Substitutions in a minibinder against a bacterial peptidoglycan-binding protein

Target, a bacterial peptidoglycan-binding protein: MTSRELFDRAIEVVLEHEGDTYTDNPVDRGGPTKFGIAQRWNPDLDVASLTRERAIEVYWERYWRGQRYEFLPEAIAIKVFDLAVNLGNKTAVTCLQRALQASGLRVVIDGILGTETCGAAEQADQKALMAALRSEAAGEYRLRVARSADQIVFQGGWLNRAYA

Starting binder: MSIEEVEKILKKEYKIILKSPSLTSSEKLYLASKIISKMDASLPNAPEEEIEEYRKLAEKAFKDFVKKVKKKE

Predicted complex (target, then binder):
């Protein structure tokens, strides 16, 4: 499977979660957002006018390519990428690394998706790793709400996404 | 392990964490969240209905813990 073929599967999951609604929620630090793409982090785009097709290419060019997701087992890659869209790449990879440790594998928890982390993900029991990864993601969202009470409006959706 | 046993374990562990004089508020929240993560990860074969009930109980216990941590500023 090519990196693009894996991305095409992963982006369908992401867009199912993000939807197509243009939002400008004042508690969202990324500002105006459509397809999960935030205007603040993409100042050269007109986010309000994005089509689904353009959003997919933005994700490919800016969020997927070069991040090494294609070196993970397919289900794990899709899950980590989906988490990265919402939590950021470093936090999502940290969740994976903590999940690998919970599954009995030794990895450095540094938020870097390197050869050691990808190799460990391939070696791990896939059911146990996915369960641990979902649980670590839920923990990150739980802590976000605990640190900032104005984020409570997102908690239900975030926990559903973490456990999906 | 039953739901009652899970609740008892969470309350016991959360009491220990809350009373620790050496932990910052951030460290208390992190450890309390990690206890849920460990218990969650240890039940991969439980029926989905039991997992859902466990998750609701755990999230409520954590929310109550957050309130207690914030009151102890």
């Amino acid at each position: 499977m090519t990196s693009r073929e894996l991305f095409d599967r992963a982006i369908e999951v992401v867009l199912e979660h993000e939807g197509d609604t243009y939002t400008d929620n004042p508690v969202d630090r990324g500002g105006p957002t459509k397809f999960g793409i935030a205007q603040r982090w993409n100042p050269d785009l007109d986010v309000a006018s994005l089509t689904r097709e353009r959003a997919i290419e933005v994700y490919w060019e800016r969020y997927w390519r070069g991040q090494r997701y294609e070196f993970l087992p397919e289900a794990i890659a899709i899950k980590v990428f989906d988490l990265a869209v919402n939590l950021g790449n470093k936090t999502a990879v940290t969740c994976l690394q903590r999940a690998l440790q919970a599954s009995g594998l030794r990895v450095v928890i540094d938020g870097i998706l390197g050869t050691e982390t990808c190799g460990a993900a391939e070696q791990a029991d896939q059911k146990a790793l996915m369960a641990a990864l979902r649980s670590e993601a839920a923990g990150e969202y739980r802590l976000r709400v605990a640190r900032s009470a104005d984020q409570i409006v997102f908690q239900g959706g975030w926990l559903n996404r973490a456990y999906a | 392990m039953s739901i009652e046993e899970v609740e008892k374990i969470l309350k016991k562990e959360y009491k220990i964490i809350l009373k620790s004089p050496s932990l910052t508020s951030s460290e208390k929240l992190y450890l309390a969240s990690k206890i849920i993560s460990k218990m969650d990860a240890s039940l991969p074969n439980a029926p989905e209905e039991e997992i859902e009930e466990y998750r609701k109980l755990a999230e409520k216990a954590f929310k109550d813990f957050v309130k207690k941590v914030k009151k102890k500023e």

All structures and binding outcomes described here were computed, and none was measured in an experiment.

1. The first mutant carried A41F, replacing an alanine on binder helix 2 that rested against target A132. It was expected to be a far weaker binder than the starting design, which remained the incumbent. No reliable binding mode emerged, probably because the ring needed more room than the site offered.

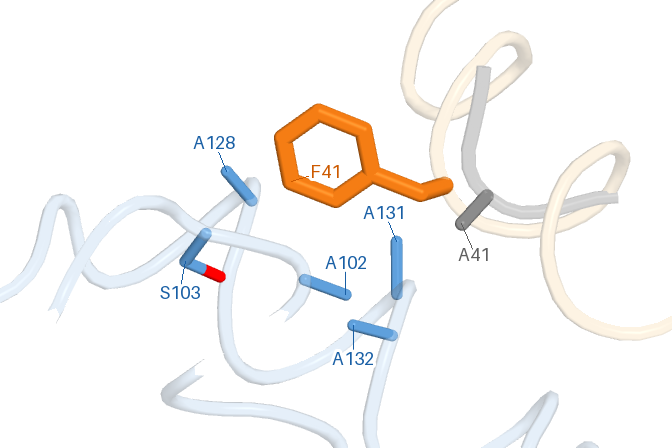
A41F overlaid on the earlier pose near target A128, A131 and A132, with the old side chain gray, the new one orange and target residues blue. Each close-up shows one of several predicted models, with close polar atoms joined by dashes; the text counts only contacts that most of the models share.

2. Y30F and A41K changed a tyrosine that grazed target R98 and L143 and the alanine beside target A132. The calculation disfavored the pair and could not place the binder with confidence. Lysine may have been too long for the site, though its effect was not isolated.

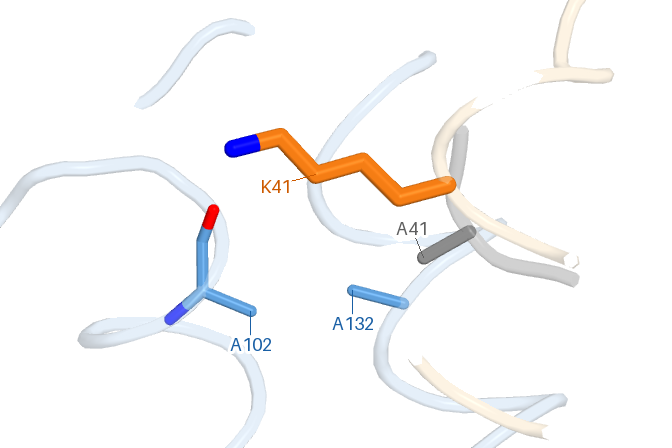
A41K overlaid on the earlier pose, with target A102 and A132.

3. On binder helix 3, R55A removed an arginine lying against target Y163, and F62Q a ring touching target R142 and A146. Together they were predicted to be very harmful. The complex became uncertain, plausibly because two packing surfaces were lost at once.

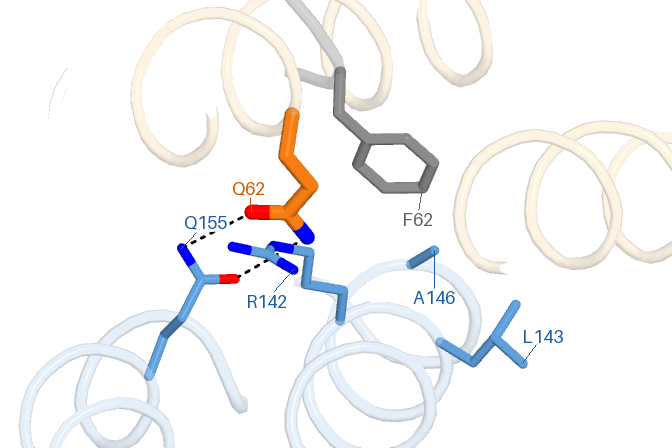
F62Q beside target R142, L143 and A146.

4. S26D and S33I replaced two serines on helix 2. Binder S26 had no persistent partner, while S33 hydrogen-bonded to target R142 and touched L143. This mutant was expected to be a far stronger binder and became the incumbent. In a shifted pose, D26 formed a salt bridge with target R147, and I33 lay across target E136, G139 and L143. Binder L29 reached target L143 and binder Y30 hydrogen-bonded to target E140, although the salt bridge from binder K34 to target E136 broke. Isoleucine probably filled the hollow over the glycine while aspartate complemented a positive charge, but neither could be credited alone.

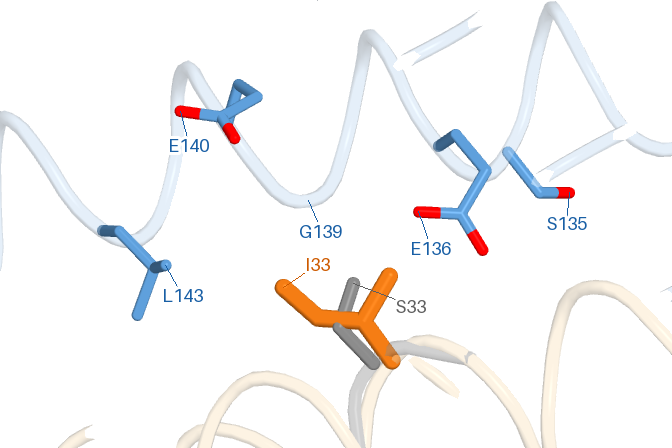
S33I near target E136, G139 and L143, with the old binder overlaid on the new pose.

5. Y30E and S37N came next. Binder Y30 now touched target R98 and L143 besides bonding to E140, while binder S37 sat against target A132 and hydrogen-bonded to E136. The prediction was for a weaker binder. The pose moved, with E30 touching target L143 and pairing with R147, and N37 keeping the bond to target E136. The new salt bridge apparently did not repay the lost packing.

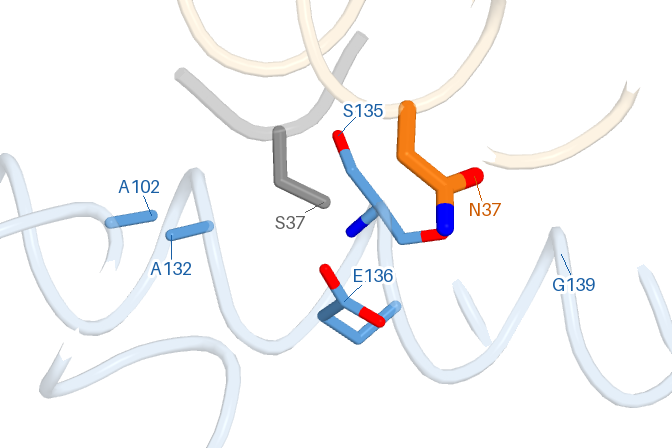
S37N among target A132, S135 and E136.

6. Y30F removed the hydroxyl directed at target E140, and A41S added one to the alanine now touching target A128. This combination was strongly disfavored by the calculation. F30 kept target R98 and L143 but lost E140, while S41 stayed against target A128 and bonded to the backbone of A102. Either the missing tyrosine hydrogen bond or a polar group among alanines could have been responsible.

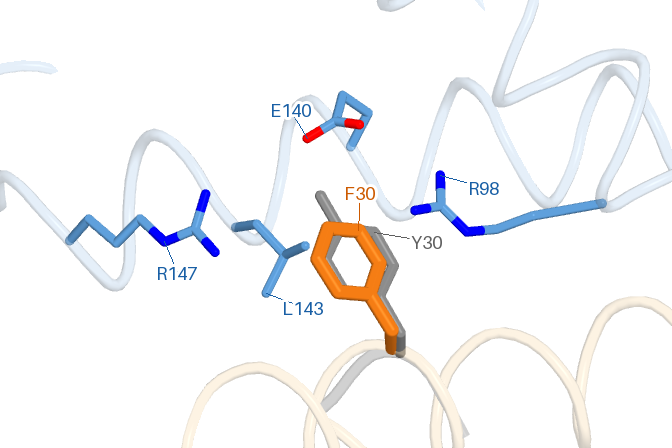
Y30F with target R98, E140 and L143.

7. S20N altered a binder loop residue with no lasting contact to the target. It was predicted to be helpful and joined S26D and S33I in the incumbent. The asparagine found no regular partner either, so the contacts did not explain the gain.

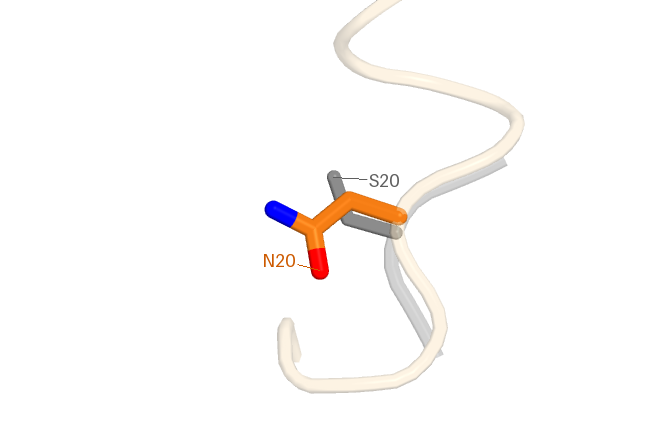
S20N, with no target residue near enough to draw.

8. S37N was then made alone, at the serine nestled against target A132 and E136. The mutant was expected to be a much weaker binder. N37 still bonded to target E136 but traded A132 for S135, and binder Y30 lost target E140 and L143 while gaining a bond to R98. The larger side chain seemed to disturb packing two helical turns away.

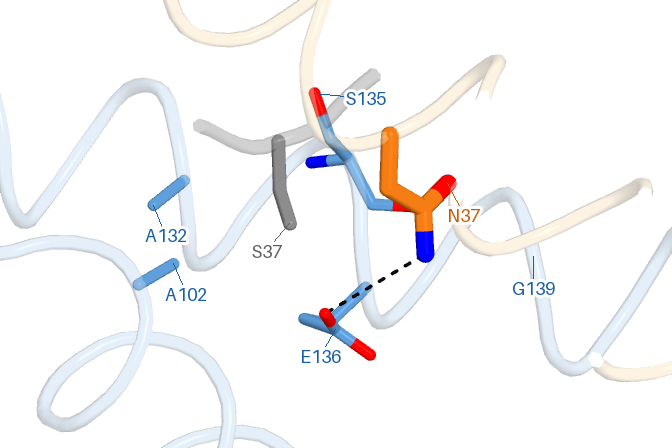
S37N beside target A132, S135 and E136.

9. The same S37N substitution was paired with E59T, at a helix 3 glutamate that touched target R142 and hydrogen-bonded to Q155. The calculation heavily disfavored them. N37 bonded to target S135 and E136, and T59 to target R142, but the binder shifted and its Y30 again left target E140 and L143. That loss probably outweighed the new bonds.

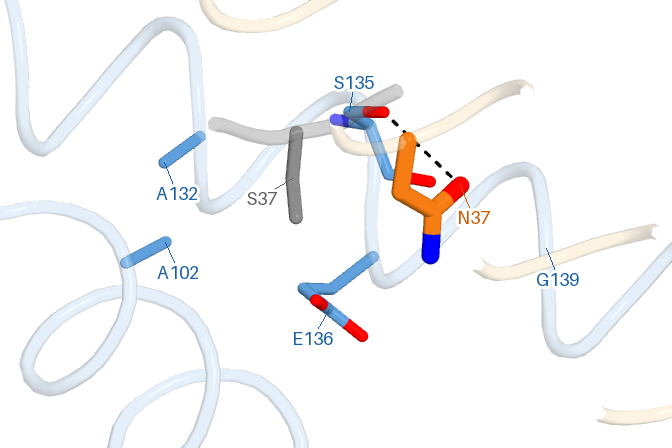
S37N with target S135, E136 and G139.

10. R55L put leucine in place of the arginine resting on target Y163. It was predicted to be very harmful. Leucine still touched that tyrosine, yet the pose changed and binder Y30 lost target R98 and E140. Arginine's reach or charge may have helped to orient the binder.

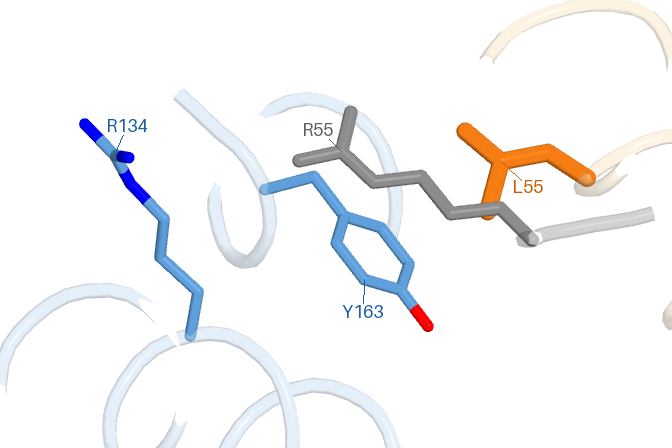
R55L near target R134 and Y163.

11. K34R exchanged a helix 2 lysine that hydrogen-bonded to target Q101. The substitution was predicted to be harmless but no improvement, and was not kept. R34 preserved that bond, touched target A102 and formed a salt bridge with E136. The cost of desolvating the charges may have cancelled the benefit.

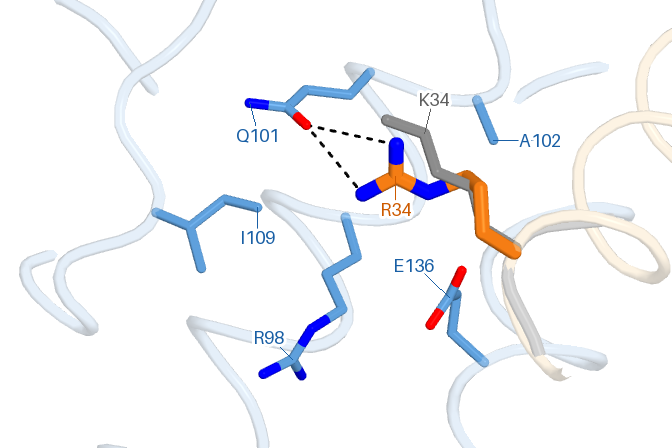
K34R with target Q101, A102 and E136.

12. A41F was tried on the incumbent, where the alanine lay against target A128. A far weaker binder was expected. As before, no dependable pose was found, suggesting that space remained tight here.

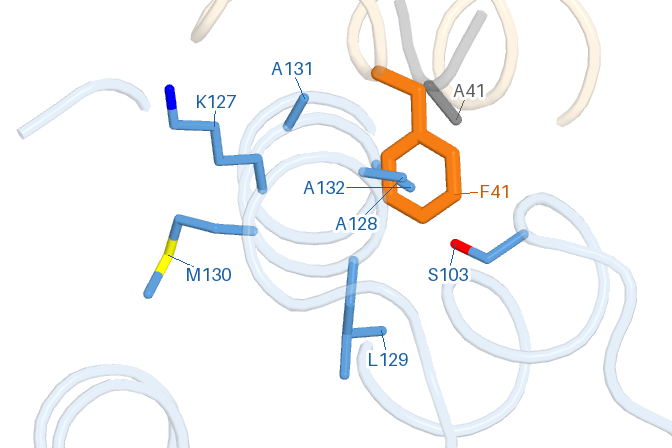
A41F overlaid on the earlier pose, near target K127, A128 and A132.

13. A58Q lengthened a helix 3 residue that had no consistent contact with the target. The calculation favored it, and it was carried forward in the incumbent. Q58 did not engage the target steadily either, leaving the gain without an explanation at the interface.

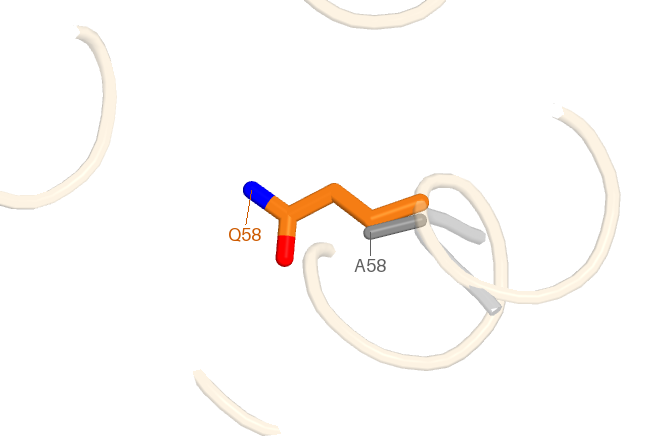
A58Q, with no target residue within drawing range.

14. In this new background, S37N again replaced the serine touching target A132 and bonded to E136. It was predicted to be severely harmful. N37 met only target S135, the binder moved, and its Y30 came away from target R98 and E140. Asparagine presumably could not fit where serine had.

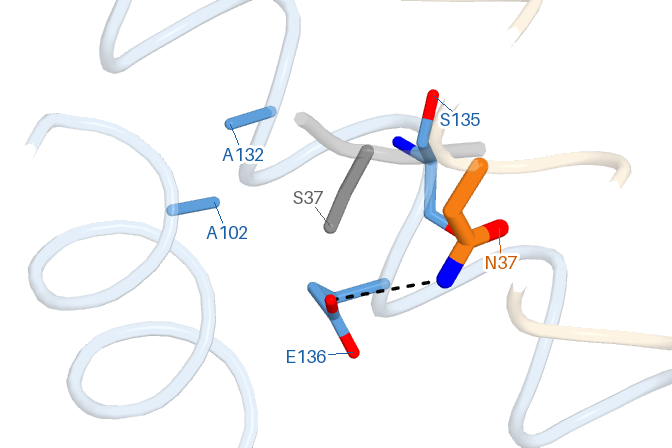
S37N near target A102, A132, S135 and E136.

15. F62V shortened the helix 3 side chain that covered target R142 and L143. This mutant was expected to be a weaker binder. V62 retained only target R142, and binder K34 stopped packing against target Q101. Valine was probably too small to span both of the ring's partners.

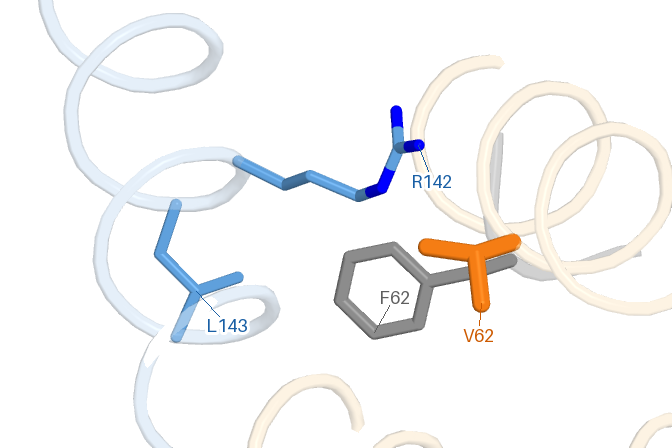
F62V against target R142 and L143.

16. S37N and E59T were combined again, with the serine bonded to target E136 and the glutamate now salt-bridged to target R142. The pair was sharply disfavored by the calculation. Each new residue hydrogen-bonded to the old partner, but the salt bridge was gone and binder Y30 lost target E140 and L143 as the pose shifted. Since S37N alone was so damaging, the part played by E59T remained unclear.

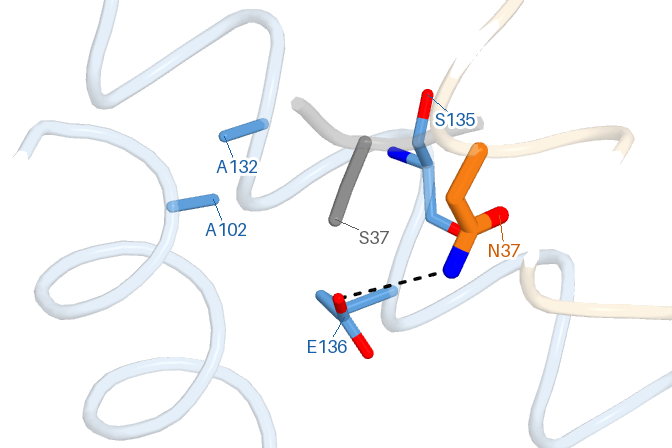
S37N alongside target A132, S135 and E136.

17. S37N and A41F enlarged two small residues a turn apart, the first facing target A132 and E136 and the second target A128. Binding was predicted to be far weaker. N37 touched target S135 and F41 reached target A102 and A132, while binder Y30 lost target E140 and L143. The added bulk likely kept the helix from seating closely.

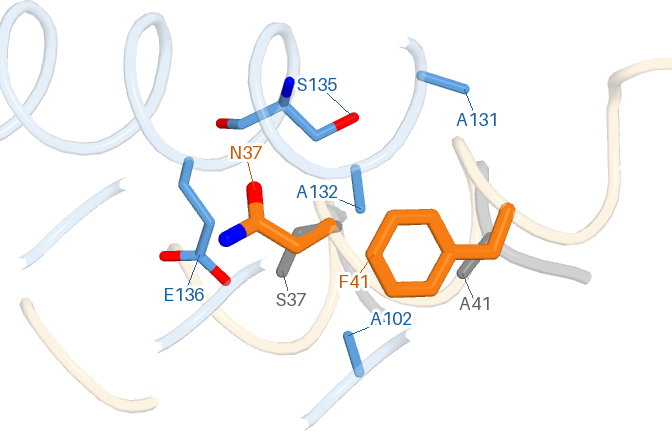
A41F and S37N near target A102, A132 and S135, with the old binder overlaid on the new pose.

18. Y30V accompanied S37N, replacing the tyrosine that spanned target R98, E140 and L143 along with the serine at target A132 and E136. The calculation strongly disfavored this mutant. In a displaced pose, V30 reached only target L143 and N37 only target S135, and binder K34 released target Q101. Valine lacked both ring and hydroxyl, although S37N alone might have accounted for the decline.

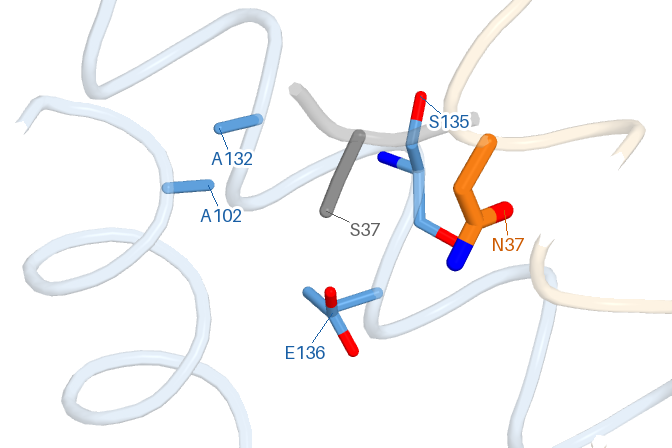
S37N facing target A132, S135 and E136.

19. A41F, at the alanine against target A128, was combined with L57M, at a helix 3 leucine without a stable target partner. Their joint effect was predicted to be very harmful. F41 lay against target A128 and A132, and M57 gained no partner. Binder L29 lost target L143 and binder Y30 lost target E140, consistent with the ring wedging helix 2 out of place.

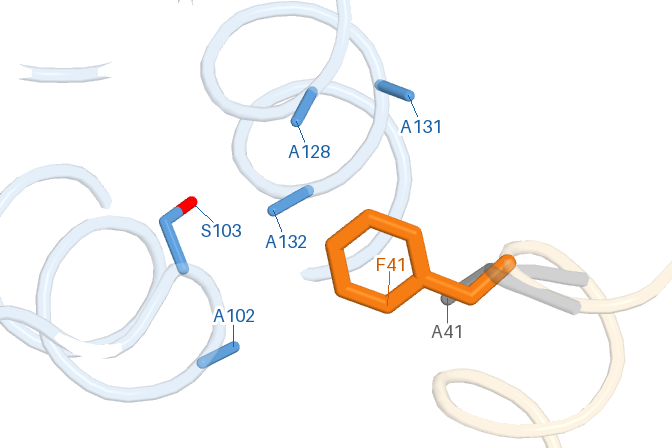
A41F near target A128, A131 and A132, with the old binder overlaid on the new pose.

The best design carried S20N, S26D, S33I and A58Q. It had a confidently modelled interface and was expected to be a far stronger binder than the start.

Final binder: MSIEEVEKILKKEYKIILKNPSLTSDEKLYLAIKIISKMDASLPNAPEEEIEEYRKLQEKAFKDFVKKVKKKE

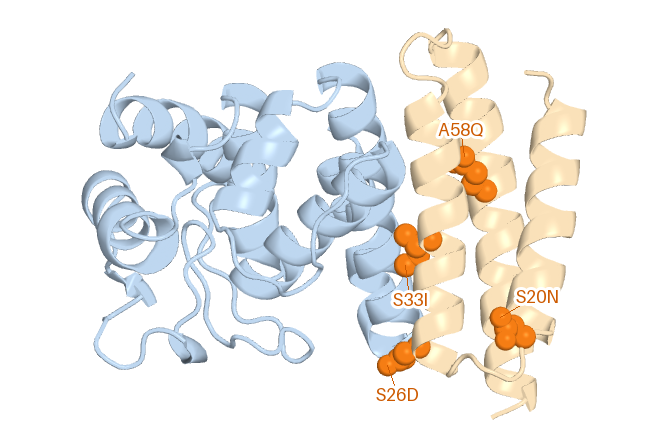
The final complex, with the target pale blue, the binder pale orange and the side chains changed from the start shown as orange spheres.

Against this target, the predictions favored a closely seated helix 2, with hydrophobic I33 over target G139 and L143 together with acidic D26 opposite target R147. They favored tyrosine at binder position 30, whose hydrogen bond to target E140 disappeared in many disfavored mutants, and accepted lysine or arginine at position 34 beside target Q101. Small residues, binder S37 and A41, best suited the surface around target A128 and A132. On helix 3, they preferred long, basic R55 against target Y163 and aromatic F62 across target R142 and L143, with acidic E59 retained beside target R142. The changes to avoid were added bulk at binder positions 37 and 41 and shorter aliphatic residues at 55 and 62, and new hydrogen bonds brought no predicted gain when existing packing was lost at Y30.